# Reshaping a minibinder against the flagellar protein FliS

The target is FliS from Brockia lithotrophica, a member of the family of flagellin export chaperones. The site is mostly helical, with a leucine-rich patch, a short loop beside it, and polar and charged residues around the edges.

Target sequence: MAVGEPEYPRAAAQAYEVQRVYSAPPEELVLLLYEAGARHGRRAIAALERRNFEEAHLRIVKMQDVLDSLLAGLREDLPLGRELAALYRFYKDHLVAANVRKDPVRVREAVEFFEEMAATWREAVRRARSAQGAAAERSV

Starting binder, 80 residues: MSLEEFERRRAKRRAILGTGNATMAELYKLVVETYDDIVEVVEDILEEEDEEEIEEKFEMLEALQEDKKANVEAFLKSLD

Computed backbone of the complex, before any changes:
């Protein structure tokens, strides 16, 4: 990094980094959170069916950890963020009740929520990556 | 972001990671905060004209990219 070289590729690096941040890996991590929530939920249901309440408890707590993570990373300054926060809080309370009651029906409802969110989020990310056409359609 | 604030934020996050007891939510927050710092440093670079300051900011950016990799790795492990 010798002094006096051309400004080094600052402009290209700036454009690249800004673009990468806005099209960002955090959206992919959100998808992984939803998928983990659903996976732990299915395993919790299986554990409940076998009366393995210790494993069921741990799996349901993992589902709650997923919702806590989603809440911690959420930007509630936008209307969509406020709606998501309300959903995440609802299902966290739902899972607390499911864990106390050892209720596989409530766990399944949360699994279905995670699965639906994963599918919706996967499609949204796919459309955003297929470029400006998707963005232009959303602004109409 | 000043070098002192940069070092303070990094030290705090590395301390949390170093406990070995960070929760999934804490690990995810480390990832998000590191990403936000990356954005802030990039914005600083766009506004800076002093070449020595710009080079310092690129070094900060490289350090943050290493932090991001470590934090993401720990977060992904917490999903299991």
């Amino acid at each position: 990094m010798a002094v006096g070289e051309p400004e080094y590729p600052r402009a290209a690096a700036q454009a690249y980094e800004v673009q990468r941040v806005y099209s960002a890996p955090p959206e992919e991590l959100v998808l992984l959170l939803y998928e983990a929530g659903a996976r732990h939920g299915r395993r919790a249901i299986a554990a409940l069916e076998r009366r393995n309440f210790e494993e069921a408890h741990l799996r349901i707590v993992k589902m709650q950890d997923v919702l806590d993570s989603l809440l911690a990373g959420l930007r509630e300054d936008l209307p969509l963020g406020r709606e998501l926060a309300a959903l995440y809080r609802f299902y966290k309370d739902h899972l607390v009740a499911a864990n106390v009651r050892k209720d596989p029906v409530r766990v399944r409802e949360a699994v279905e929520f995670f699965e639906e969110m994963a599918a919706t989020w996967r499609e949204a990310v796919r459309r955003a990556r297929s470029a400006q056409g998707a963005a232009a359609e959303r602004s109409v | 972001m000043s070098l002192e604030e940069f070092e303070r934020r990094r030290a705090k996050r590395r301390a949390i990671l170093g406990t070995g007891n960070a929760t999934m939510a804490e690990l995810y927050k480390l990832v998000v905060e590191t990403y936000d710092d990356i954005v802030e440093v990039v914005e600083d670079i766009l506004e800076e004209e002093d070449e020595e300051e710009i080079e310092e900011k690129f070094e900060m950016l490289e350090a943050l990219q290493e932090d991001k990799k470590a934090n993401v790795e720990a977060f992904l492990k917490s999903l299991d």

Every structure here is computed, and every effect on binding is a prediction rather than a measurement. Each mutant is built on the best binder so far, the incumbent, and compared with it.

## 1. Y28->L and E51->D

Binder Y28, on the second helix, rests against target L29, L33 and S69, while E51, on the third, has no steady partner. The mutant is predicted to be very harmful and yields no reliable pose. Losing the ring is the likelier cause, though the substitutions are not separated.

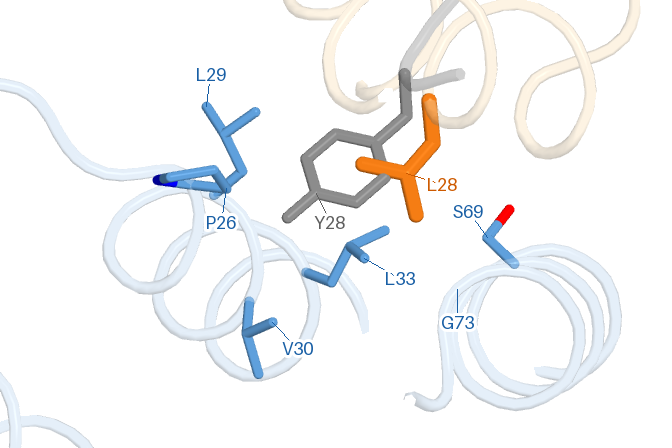
Y28->L near target L29, L33 and S69, with the old side chain gray, the new one orange and target residues blue. In every panel, a dashed line is a polar contact in that particular model; the text counts only contacts that most of the models share.

## 2. Y28->F and L76->H

Y28 again starts against target L29, L33 and S69, and L76, on the third helix, grazes target L32. This pair is also predicted to be very harmful. The binder shifts, F28 keeps the tyrosine's partners and adds G73, and H76 presses on L32. A polar imidazole may suit that leucine poorly.

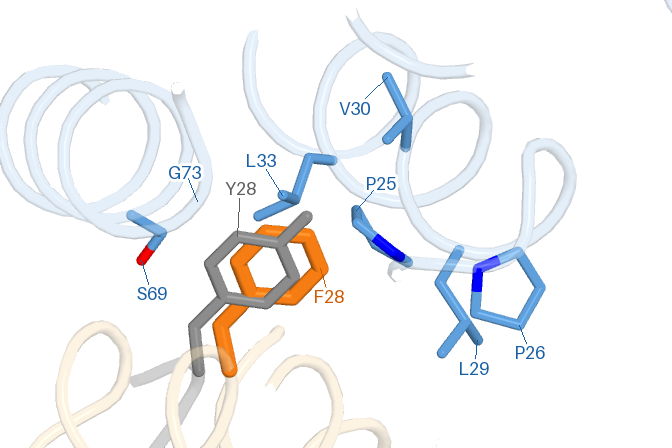
Y28->F among target P26, L29, V30, L33, S69 and G73.

## 3. Y28->F and D80->W

The same ring substitution comes with one at the binder's terminal D80, which brushes target H40, R59 and K62. The prediction is plainly harmful. In a shifted pose, F28 again adds G73 and W80 lies against R39. Removing an acidic side chain near basic residues could be a cost, but so could losing the hydroxyl at 28.

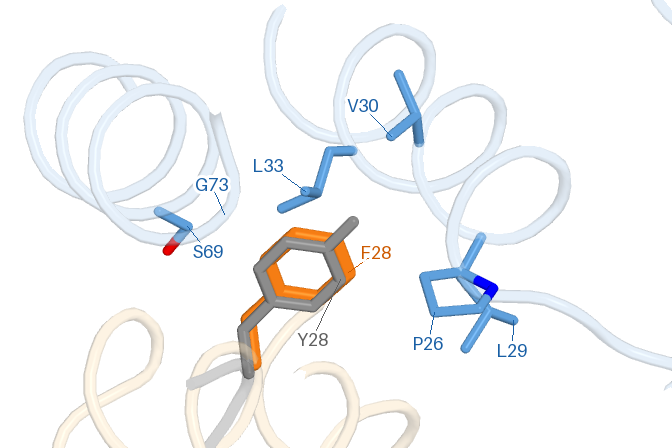
Y28->F beside target L29, L33, S69 and G73.

## 4. I45->N and F58->W

Binder I45 leans on target Q14, and F58 on target R10. Replacing both is predicted to be severely harmful, and no dependable pose emerges. Either the lost hydrophobic surface at 45 or the extra bulk at 58 might be responsible.

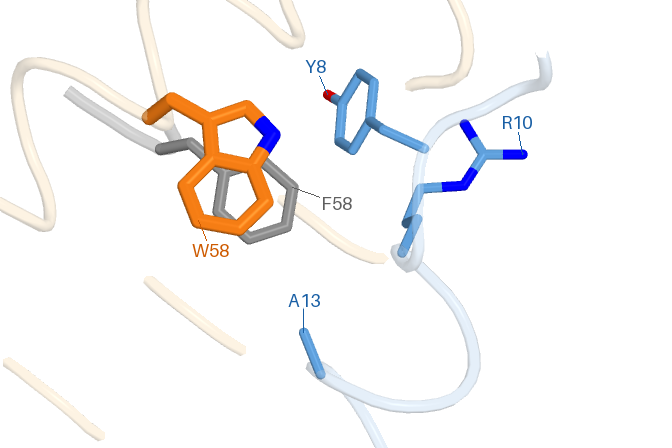
F58->W, laid onto the incumbent's pose, near target Y8, R10 and A13.

## 5. E48->D and E55->L

Neither E48, in a binder loop, nor E55, on the third helix, holds a steady target contact. The mutant is predicted to be harmless but no improvement. D48 picks up a backbone hydrogen bond with target R10, to no evident benefit, and L55 stays clear.

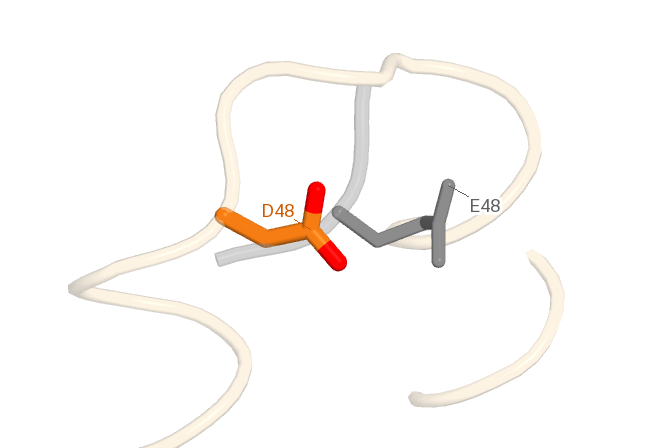
E48->D, with no target residue close enough to draw.

## 6. A25->L and Y28->F

Binder A25 sits against target D68 and S69, with a backbone hydrogen bond to the serine, a turn from Y28 and its partners L29, L33 and S69. The outcome is predicted to be very harmful, with no credible pose. Since F28 could still dock in earlier mutants, crowding by leucine at 25 is a reasonable suspicion.

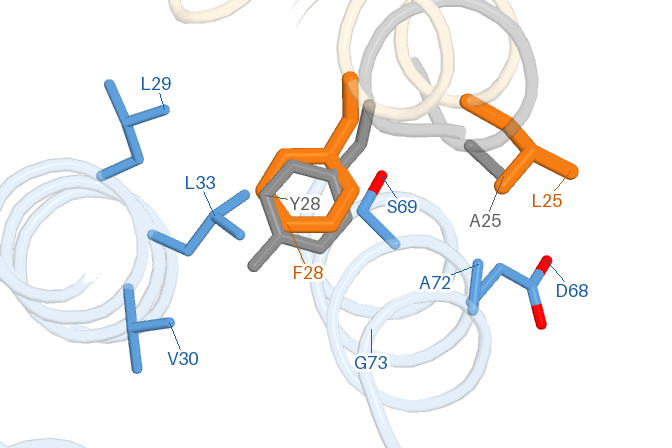
A25->L and Y28->F facing target L29, L33, D68, S69 and A72.

## 7. A25->V and E55->K

A25, against target D68 and S69, now takes a smaller branched side chain, and the noncontacting E55 reverses charge. These substitutions are predicted to be harmless, leaving the incumbent in place. V25 keeps both partners, but the binder shifts, the hydrogen bond goes, and binder M24 loses S69. K55 touches nothing steadily. There seems to be just enough room for valine.

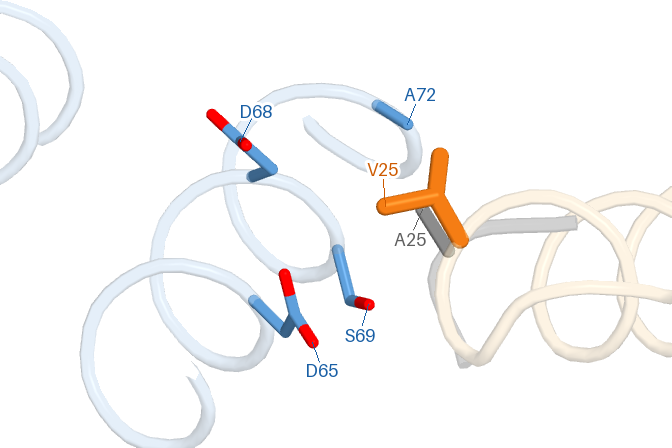
A25->V next to target D65, D68, S69 and A72.

## 8. Y28->M and L79->A

Y28 covers target L29, L33 and S69. Near the binder's end, L79 meets target L32 and A36 and makes backbone hydrogen bonds with R39 and H40. The prediction is strongly harmful, and the complex cannot be modelled with confidence. Both substitutions shrink side chains on the hydrophobic patch, so either could explain it.

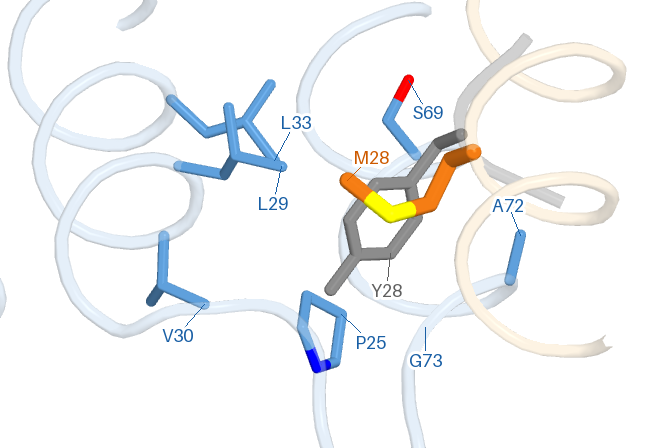
Y28->M near target L29, V30, L33, S69 and G73.

## 9. E48->Q and D80->Q

Binder E48 has no steady partner, and D80 only skims target H40, R59 and K62. Neutralizing both is predicted to be harmless, without gain. The pose moves, Q48 stays free, and Q80 skims the same residues plus R43. The acidic side chain at 80 therefore looks dispensable, which weakens the charge explanation for mutant 3.

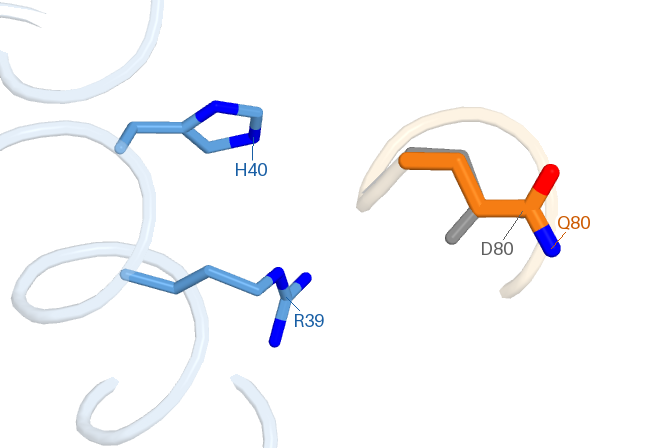
D80->Q near target R39 and H40.

## 10. K69->E and N71->Y

K69 and N71 lie on the binder's third helix, neither in steady contact with the target. The pair is predicted to be helpful, and this mutant becomes the incumbent, carrying both forward. E69 and Y71 make no steady contacts either, so the interface does not explain the gain. An effect on the binder's own helix is possible.

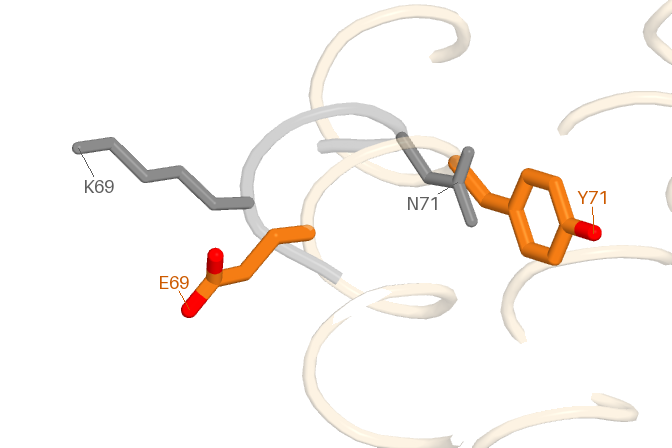
K69->E and N71->Y, with no target residue near enough to draw.

## 11. M24->A and L76->N

Binder M24, on the second helix, lies across target D65, V66 and S69, and L76 lightly touches target L32. This mutant is predicted to be very harmful and finds no reliable pose. Alanine probably cannot span the methionine's surface, and asparagine is a poor match for a leucine; their shares are unknown.

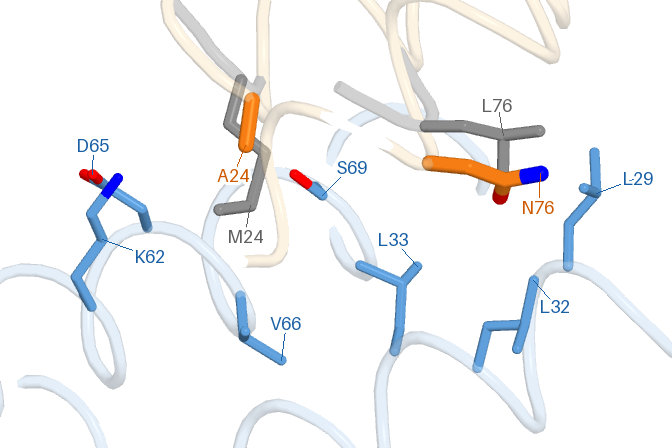
M24->A and L76->N near target L32, L33, D65, V66 and S69.

## 12. K68->Y and L76->I

Binder K68, close to the like-charged target R20 in the starting design, has no steady partner in the incumbent. L76 still grazes target L32. Together the substitutions are predicted to be helpful, and both pass into the new incumbent.

The pose adjusts, with Y68 lying against target S23 and A24 and hydrogen bonding to the A24 backbone. I76 settles onto L32, and binder Y28 gains a hydrogen bond to the backbone of target P26. Tyrosine plausibly suits this loop by offering both a flat face and a hydroxyl, though I76 may share the credit.

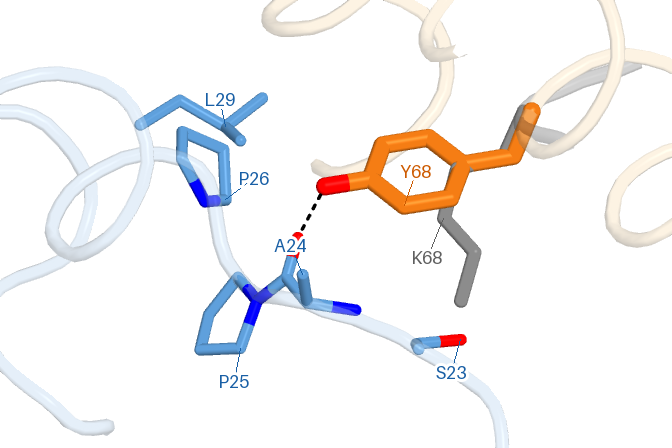
K68->Y beside target S23, A24, P25, P26 and L29.

## 13. M24->D and D36->T

M24 spans target D65, V66 and S69, whereas D36, further along the same binder helix, has no steady contact. The prediction is severely harmful, again without a trustworthy pose. Aspartate would put a negative charge beside target D65, and, like alanine, it lacks methionine's long nonpolar reach.

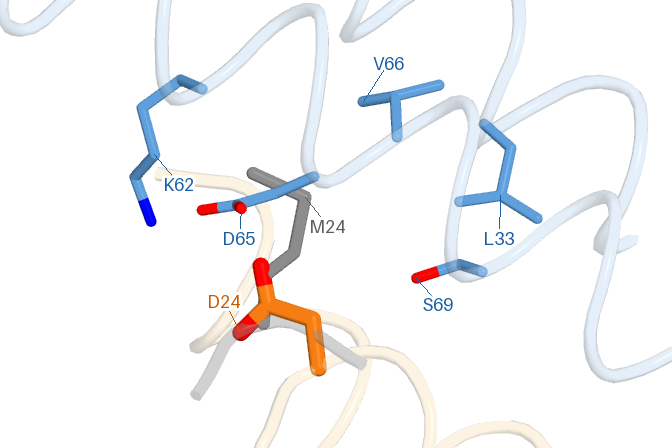
M24->D facing target K62, D65, V66 and S69.

## 14. E48->Y and Y68->Q

In this incumbent, binder E48 has a backbone hydrogen bond with target Y8, and Y68 holds target S23 and A24. Changing them is predicted to be plainly harmful. Neither new residue keeps a steady contact, and as the binder shifts, Y28 loses its bond to P26 and I76 leaves L32. This suggests that Y68 steadies the wider interface, although the change at 48 could contribute.

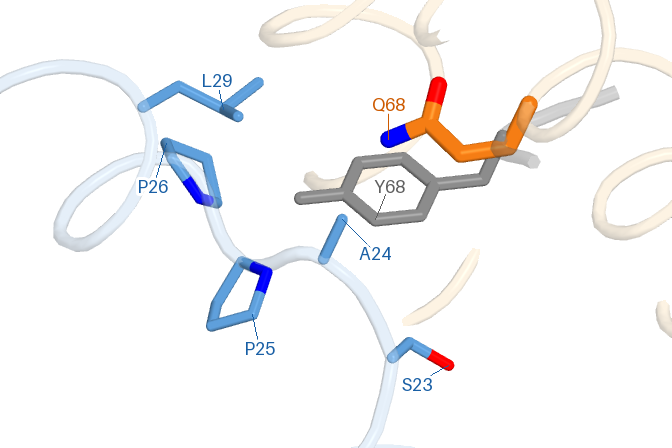
Y68->Q near target S23, A24, P25 and P26.

## 15. Y28->L and E47->D

Binder Y28 now touches target L29, L33, S69 and G73 and hydrogen bonds to the P26 backbone. E47, on the same helix, has a backbone hydrogen bond with target Y8. The mutant is predicted to be very harmful. L28 retains only L29 and S69, and D47 loses its partner. Binder A25 also slips off target D68, and Y68 off A24. As in mutant 1, leucine seems too small to replace the ring.

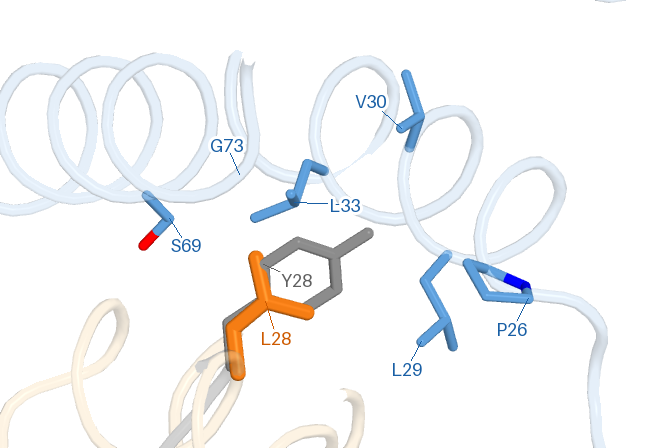
Y28->L among target P26, L29, L33, S69 and G73.

## 16. Y28->F and L46->Q

Y28 starts with those same contacts, and L46, on the second helix, barely reaches target Y8 and A12. This combination is predicted to be helpful, and both substitutions are kept. F28 gives up the P26 hydrogen bond but holds L29, L33, S69 and G73 and adds V30. Q46 brushes target R10 and E17.

Phenylalanine may fit the hydrophobic patch well in this pose, and glutamine may suit the charged edge. But F28 also appeared in three losing mutants, with different companions and an earlier incumbent, so it cannot be credited alone.

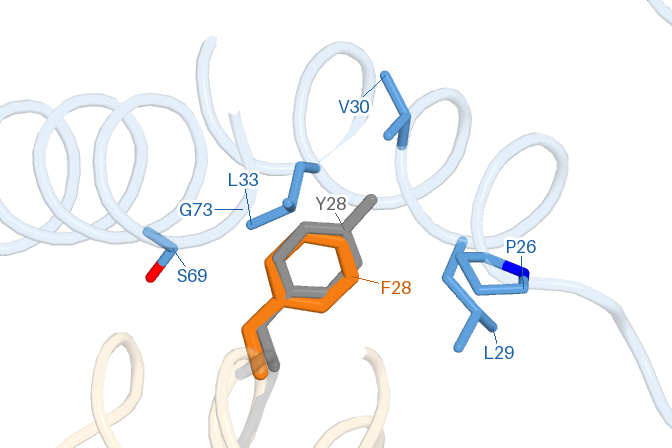
Y28->F against target L29, V30, L33, S69 and G73.

## The final design

Mutant 16 is the best overall, predicted to be a large improvement on the start, with a confidently modelled interface. It carries Y28->F, L46->Q, K68->Y, K69->E, N71->Y and L76->I.

Final binder: MSLEEFERRRAKRRAILGTGNATMAELFKLVVETYDDIVEVVEDIQEEEDEEEIEEKFEMLEALQEDYEAYVEAFIKSLD

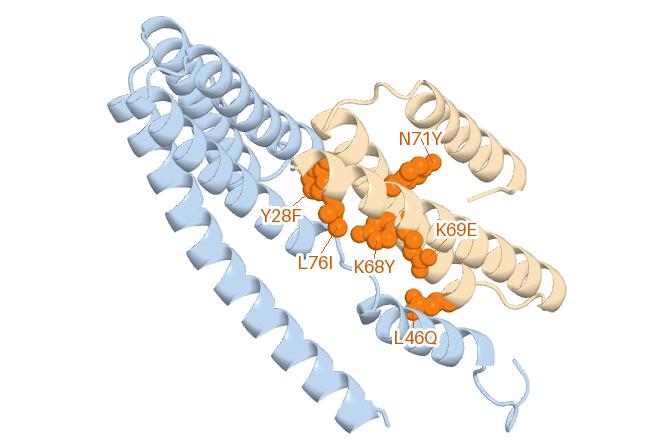
The final complex, with the target pale blue, the binder pale orange and side chains that differ from the start as orange spheres.

## What FliS wants from a binder

The predictions favor broad hydrophobic cover of target L29, V30, L32 and L33. That means an aromatic ring at binder 28, supported by V72, F75, I76 and L79. Against target D65 to S69, they favor a long nonpolar side chain at 24 and a small one at 25, with valine tolerated. Tyrosine at 68 suits the loop at target A24, while binder Y35, never varied, covers P25 and P26. Binder I54, F58 and L61 extend the interface to target P9, A12 and Y16.

Because substitutions came in pairs, the warnings are inferences. The predictions argue against leucine or methionine at 28, short or acidic residues at 24, leucine at 25, polar residues at 76 and trimming 79. Binder positions 48, 55 and 80 look more forgiving, though mutants with a large aromatic at 48 or 80 fared worse.